Biochemist: A loop phenylalanine sits amid the site on our target, an immunoglobulin-like domain-containing protein from Faecalicoccus pleomorphus.

The target reads: MEVINASPIMNAEDKTLTVGDTFDTMEGVSATDKEDGDLTDTIQITENTGDISKVGKYTVVYEVKDSDGIRVVQMIFVIVEEKQTDADDVAKPEDDL

Our starting antibody Fv reads: VH: QVQLVQSGAEVKKPGSSVKVSCKASGGSSSSNLFSWVRQAPGQGLEWMGWINTVSDKTNYAQKFQGRVIITADESSNTAYMELNSLKSEDTAVYYCAKPAPPPDGGFGDAADYRLDIWGQGTMVTVSS VL: DIVLTQTPLSLPVSLGDQASISCRSSQSLVYSGGNTGLHWYLQKPGQSPKLLIYKVSNRASGVPDRFSGSGSGTDFTLKISRVEAEDLGVYFCSQITRSFRYTFGAGTKLELK

The predicted pose of the binder on its target:
Amino acid sequence: MEVINASPIMNAEDKTLTVGDTFDTMEGVSATDKEDGDLTDTIQITENTGDISKVGKYTVVYEVKDSDGIRVVQMIFVIVEEKQTDADDVAKPEDDL
Amino acid sequence: QVQLVQSGAEVKKPGSSVKVSCKASGGSSSSNLFSWVRQAPGQGLEWMGWINTVSDKTNYAQKFQGRVIITADESSNTAYMELNSLKSEDTAVYYCAKPAPPPDGGFGDAADYRLDIWGQGTMVTVSS
Amino acid sequence: DIVLTQTPLSLPVSLGDQASISCRSSQSLVYSGGNTGLHWYLQKPGQSPKLLIYKVSNRASGVPDRFSGSGSGTDFTLKISRVEAEDLGVYFCSQITRSFRYTFGAGTKLELK
């Protein structure tokens, strides 16, 4: 039996979405701890101001604590874009005016 | 608020296809997702799949993969469910349903896609 | 797929009775961030399903306070403190996976004795 008081490890990555996508803030988000095992279900979202219906760059902040109270915080960016058109093969994206 | 109105009842022979429509109307915004759920007589609810009308992405229940085609016409705010190779076991009421708009102040999770708005249902009868 | 098991499948009552309906999931429905994706629907005779309770315990708009939901993890309960005639019908629990796939319980028919 090994007793190690290690911090949790959290995995969360930036996201790029299209306006109106189905989206779960926990997609691709996980946390583990050597002593406590899988902590993913205990992750709390402490900042979440985005809007899937609106183009923008938003943040989501995740926090997890292990059984010893050691806390890990991670922020990601969520970019919501317009759907791109079929002309994107050789052309730069264009904004509507 | 948002209302879902479906096409009328249909009687079909085995081996044929049916295409049911669902039109969303009303002034307020709603989720882009249209879901299809069926209910055989005296039985429970069975999710068939959904479409996102903006992205045209679809998701089908495994049972219906290969037989169901869900499409949409964004300009008319209408979704369609086509079920092919009909059998008598496909006799059911077919509902369309939508999540309510997400709340202000954040991204959601899958629990926010609960089906809040339901159409009136379309009876499809498959008989010889 | 997540299986939802409802008990009982039929619940005979008299008006004014308290009623209790159970939903058990094959997997935990707890989402991170504190949400639990367990919802309840009521289908009255001849009508479409109607959302009743969302995220375990939140009443949908217009749902009377005699309805309450509770539970956590895999075990959930819907209670009606005093059954009225308008409450008769079939109750379904429901869940949505993080990949946006839906399942329903088989339903519980609340009916007069």

How does it meet that residue?

Structural biologist: With chains numbered sequentially, VH Phe107 in CDR-H3 lies against target Phe23, Ile52, Tyr58, Val60, Val78 and Val80. All structures here are predicted, and the binding verdicts are computed from them, not measured.

Biochemist: What does VH Tyr113→Lys/VL Ser32→Val do?

Structural biologist: It is expected to hurt badly. VH Tyr113 in CDR-H3 rested on target Thr22 and hydrogen-bonded to the Phe23 backbone, while VL Ser32 in CDR-L1 touched target Met26. The mutant has no reliable pose, and either mutation could be responsible.

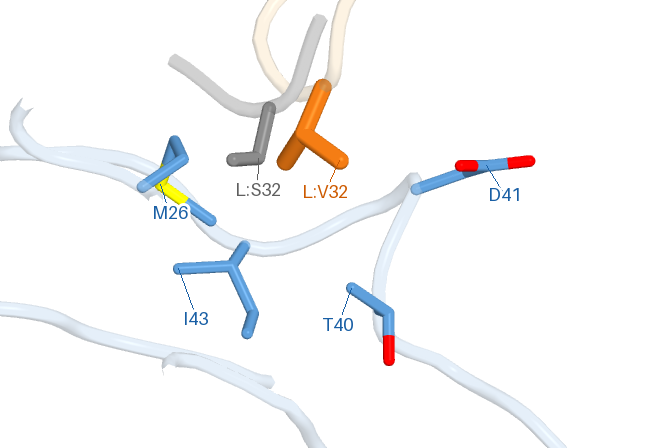
VL Ser32→Val near target Met26, Thr40, Asp41 and Ile43, with the old side chain gray, the new orange and the target blue. Each close-up shows one of several predicted models, with close polar atoms joined by dashes; the description keeps to bonds found in a majority of the models.

Biochemist: And VH Gly106→Pro/Ala110→Val, in CDR-H3?

Structural biologist: It underperforms in silico, with an uncertain pose. The original backbones hydrogen-bonded to target Gly50 and Asp24, respectively. Proline's rigidity or valine's branching might disturb that fit.

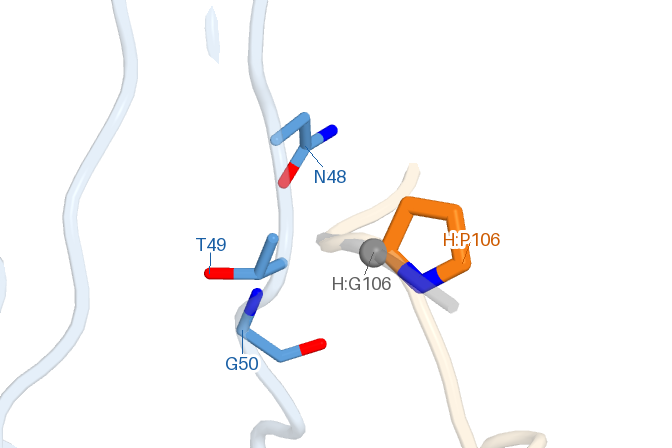
VH Gly106→Pro beside target Asn48, Thr49 and Gly50.

Biochemist: What about VH Tyr113→Arg/VL Phe100→Val?

Structural biologist: The modelled interface deteriorates sharply, leaving no trustworthy pose. VL Phe100 in CDR-L3 covered target Thr22, Phe23 and Asp24, so two rings leave the same stretch together.

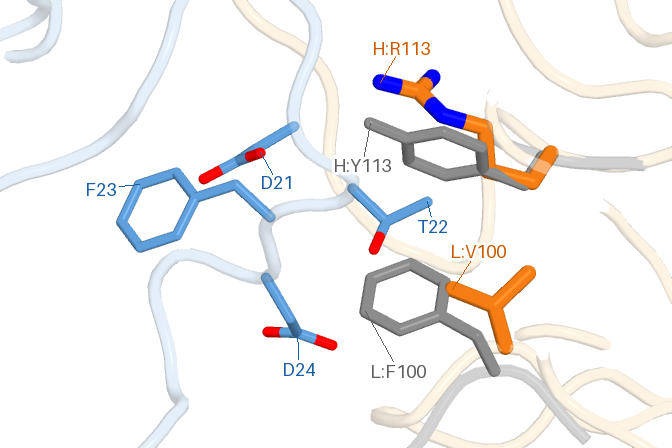
VH Tyr113→Arg/VL Phe100→Val, overlaid on the parent's pose by target Asp21 through Asp24.

Biochemist: Suppose the pair is VH Leu33→Phe/Tyr113→Arg?

Structural biologist: That is predicted to be damaging, again without a dependable pose. VH Leu33 in CDR-H1 only grazed target Thr22. Replacing the tyrosine is the recurring suspect, perhaps because a flexible cation cannot copy its flat packing.

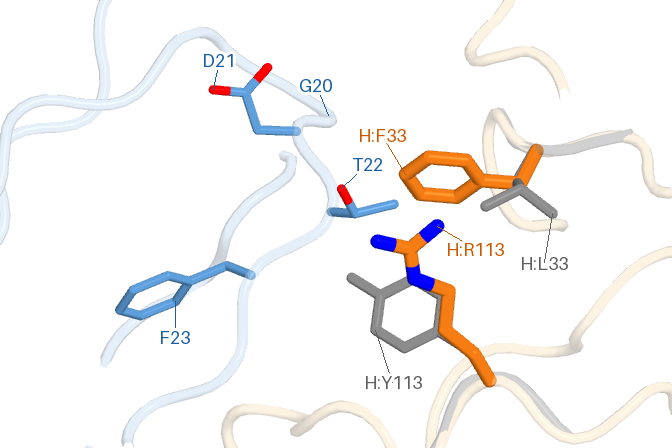
VH Leu33→Phe/Tyr113→Arg, overlaid on the parent's pose by target Gly20 through Phe23.

Biochemist: How does VH Thr53→Leu/Arg114→Gly fare?

Structural biologist: It is predicted to be tolerated, about level with the parent, which stays. Neither position, in CDR-H2 and CDR-H3 respectively, steadily contacts the target before or after. VH Leu33 settles onto target Thr22, while hydrogen bonds to target Gly20 and Lys83 disappear.

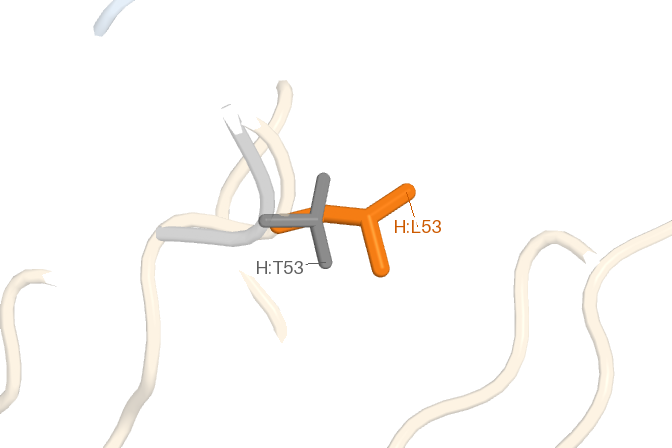
VH Thr53→Leu, with no target residue near enough to draw.

Biochemist: And VH Leu33→Asp/Asp109→Ser?

Structural biologist: This is expected to help, and becomes the parent. VH Asp33 packs against target Thr22 and hydrogen-bonds to it, as leucine's side chain could not. VH Asp109 in CDR-H3 skimmed target Phe23, Asp24 and Thr25; serine brushes only Asp24, possibly easing repulsion. VH Asn52 also gains a bond to target Thr22, and framework VH Glu74 a salt bridge to target Lys83. Neither mutation can take sole credit.

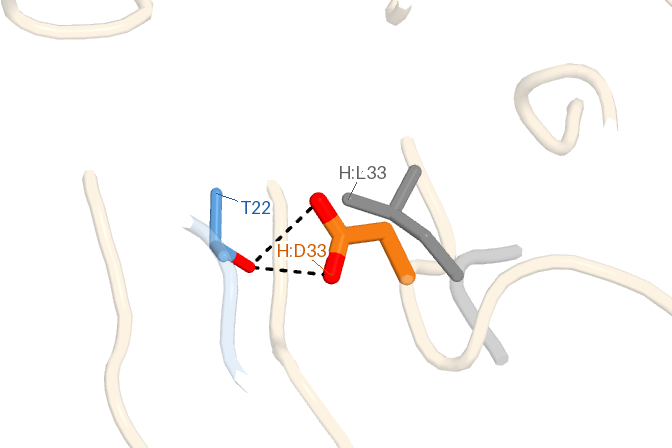
VH Leu33→Asp beside target Thr22.

Biochemist: What of VH Val54→Ile/Ser55→Gln, in CDR-H2?

Structural biologist: The modelled interface deteriorates. Valine packed against target Lys83, which isoleucine scarcely reaches, and glutamine trades serine's hydrogen bond to target Asp21 for simple contact. VH Asp33 also loses its packing on target Thr22. The larger pair may fit less snugly.

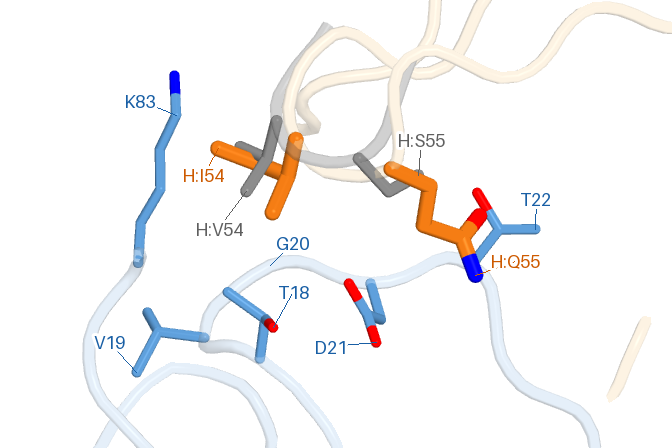
VH Val54→Ile/Ser55→Gln near target Thr18 through Thr22 and Lys83.

Biochemist: How about VH Phe107→Ser/VL Phe100→Asp?

Structural biologist: It underperforms severely in silico, with no convincing pose. Serine probably cannot cover the greasy patch under VH Phe107, and aspartate would put like charge beside target Asp24.

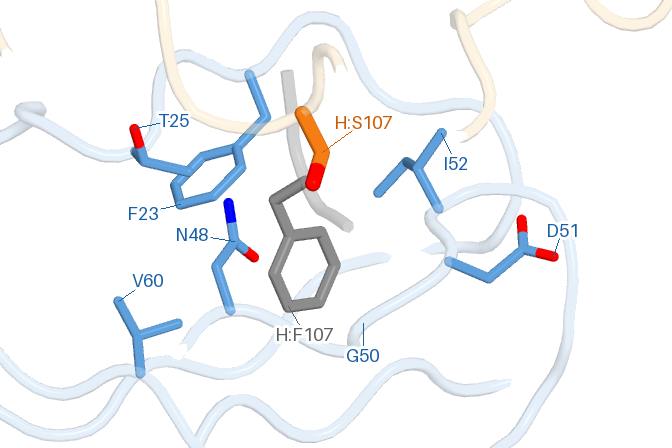
VH Phe107→Ser, overlaid on the parent's pose near target Phe23, Ile52 and Val60.

Biochemist: And VH Phe107→Val/Tyr113→Leu?

Structural biologist: That is expected to hurt greatly, and its pose is unresolved. Both replacements are hydrophobic, but valine is small for the patch and leucine lacks tyrosine's hydroxyl. Greasiness alone seems insufficient.

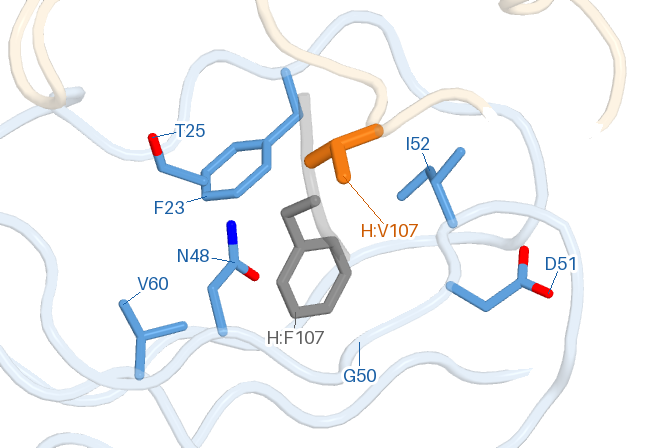
VH Phe107→Val, overlaid on the parent's pose near target Phe23, Ile52 and Val60.

Biochemist: What does VH Gly108→Pro do alone?

Structural biologist: It is predicted to be advantageous, and is carried forward. Proline keeps glycine's backbone hydrogen bond with target Thr25 and adds packing against target Phe23. Its compact ring may also steady CDR-H3.

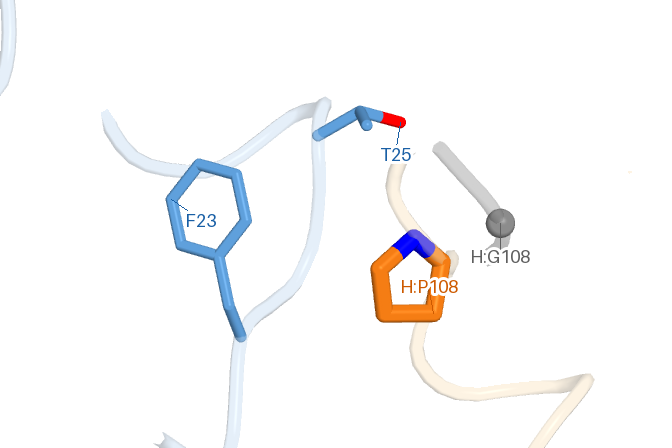
VH Gly108→Pro beside target Phe23 and Thr25.

Biochemist: And VH Ser28→Arg/Asn52→Phe?

Structural biologist: The mutant underperforms in silico. VH position 28 in CDR-H1 makes no lasting contact either way. VH Asn52 in CDR-H2 hydrogen-bonded to target Thr22 and the Gly20 backbone, whereas phenylalanine merely leans on Thr22. Losing those bonds is the likelier cause.

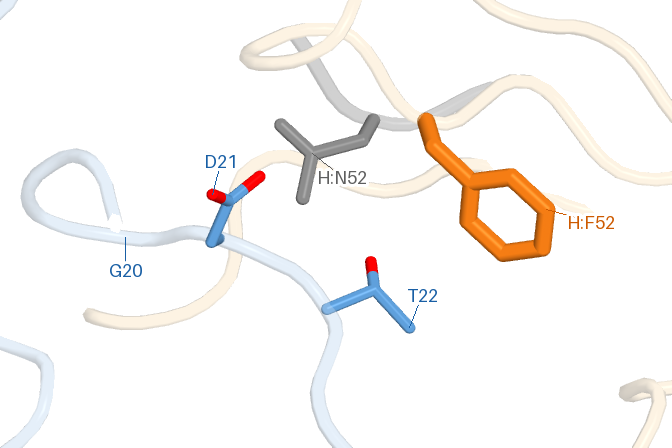
VH Asn52→Phe near target Gly20, Asp21 and Thr22.

Biochemist: What about VH Ser29→Thr/VL Tyr31→Asn?

Structural biologist: The modelled interface is about as good, so the parent stands. Neither original CDR1 residue holds the target steadily, nor does the threonine, and the asparagine just brushes target Asp41.

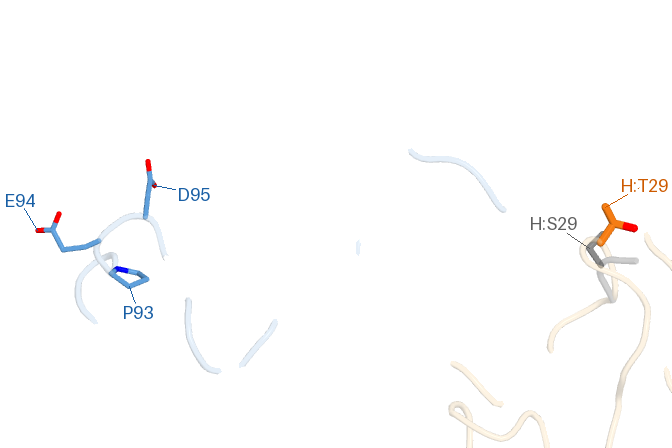
VH Ser29→Thr with target Pro93, Glu94 and Asp95.

Biochemist: How does VH Gly106→Arg/VL Phe100→Ile compare?

Structural biologist: It outperforms the parent in silico and replaces it. Arginine retains the backbone bond with target Gly50 and adds packing on target Asn48. Isoleucine keeps only target Asp24 among the ring's partners, so that ring appears dispensable here. VH Ser55 and Lys57 gain hydrogen bonds to target Asp21 and the Thr22 backbone, respectively. The two mutations' contributions cannot be separated.

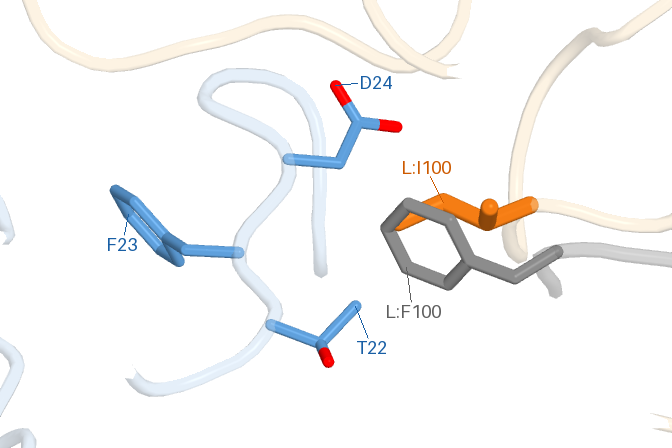
VL Phe100→Ile near target Thr22, Phe23 and Asp24.

Biochemist: And VH Pro108→Lys/Tyr113→Gly?

Structural biologist: This is predicted to be very damaging, with no credible pose. Both original rings pressed on target Phe23; a long charged chain and a bare backbone probably replace them poorly.

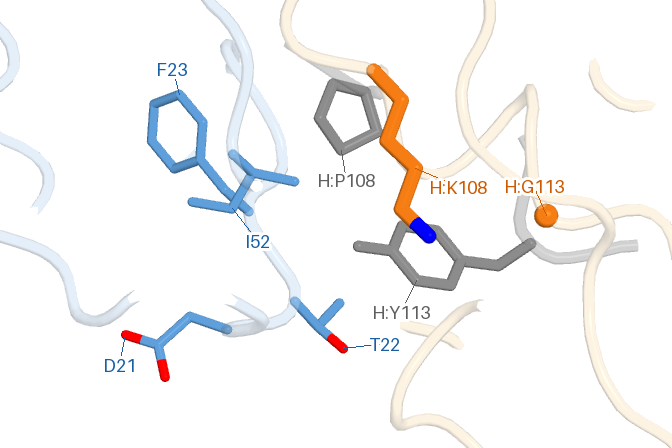
VH Pro108→Lys/Tyr113→Gly near target Asp21, Thr22, Phe23 and Ile52.

Biochemist: What does VH Ser55→Thr do?

Structural biologist: It is expected to make little difference, and is not kept. Serine's hydrogen bond to target Asp21 gives way to packing on target Thr18 and Asp21, apparently an even exchange.

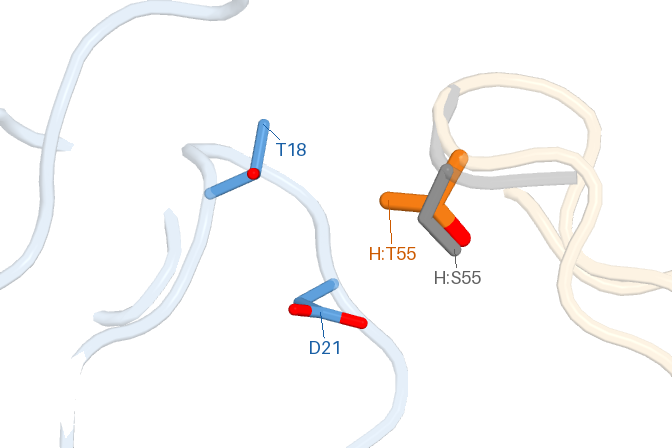
VH Ser55→Thr beside target Thr18 and Asp21.

Biochemist: And VH Pro108→Phe?

Structural biologist: The modelled interface deteriorates drastically. The backbone bond with target Thr25 survives, but packing on target Phe23 is lost. Since glycine also lacked that packing, phenylalanine's bulk may be the further problem.

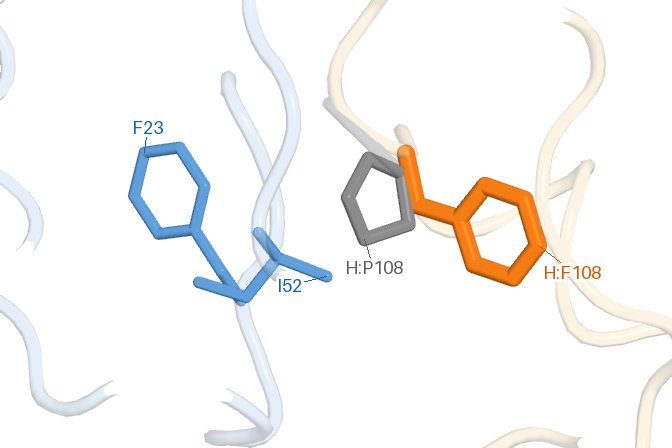
VH Pro108→Phe near target Phe23 and Ile52.

Biochemist: Which design comes out best overall?

Structural biologist: The one carrying VH Leu33→Asp/Gly106→Arg/Gly108→Pro/Asp109→Ser and VL Phe100→Ile. Its interface is confidently modelled, and it far outperforms the starting design in silico.

Its sequence is: VH: QVQLVQSGAEVKKPGSSVKVSCKASGGSSSSNDFSWVRQAPGQGLEWMGWINTVSDKTNYAQKFQGRVIITADESSNTAYMELNSLKSEDTAVYYCAKPAPPPDGRFPSAADYRLDIWGQGTMVTVSS VL: DIVLTQTPLSLPVSLGDQASISCRSSQSLVYSGGNTGLHWYLQKPGQSPKLLIYKVSNRASGVPDRFSGSGSGTDFTLKISRVEAEDLGVYFCSQITRSIRYTFGAGTKLELK

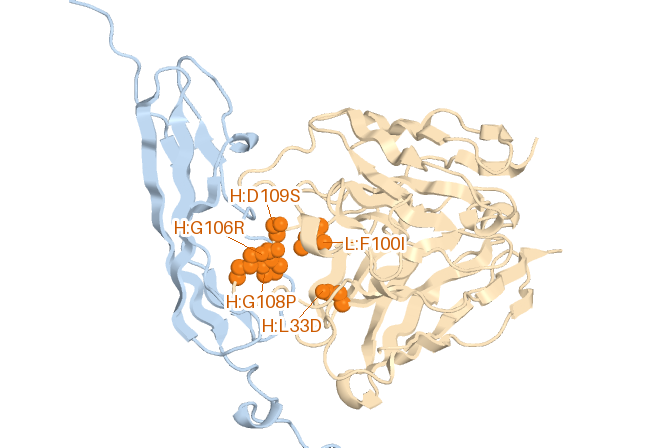
The final complex, target pale blue and binder pale orange, with side chains that differ from the start as orange spheres.

Biochemist: So what does this target want?

Structural biologist: The predictions favor aromatics at VH Phe107, filling the hydrophobic patch, and VH Tyr113, against target Thr22 and Phe23, though neither was mutated alone. They favor compact proline at VH 108, and CDR-H3 backbone bonds to target Asp24, Thr25, Asn48 and Gly50. Along target Gly20 through Thr22, they prefer small polar partners such as VH Asp33 and Asn52. Arginine at VH 106 and isoleucine at VL 100 suit the site as a pair. Avoid replacing VH Phe107 or Tyr113, adding bulk at VH 108, or trading VH Asn52's hydrogen bonds for a greasy ring.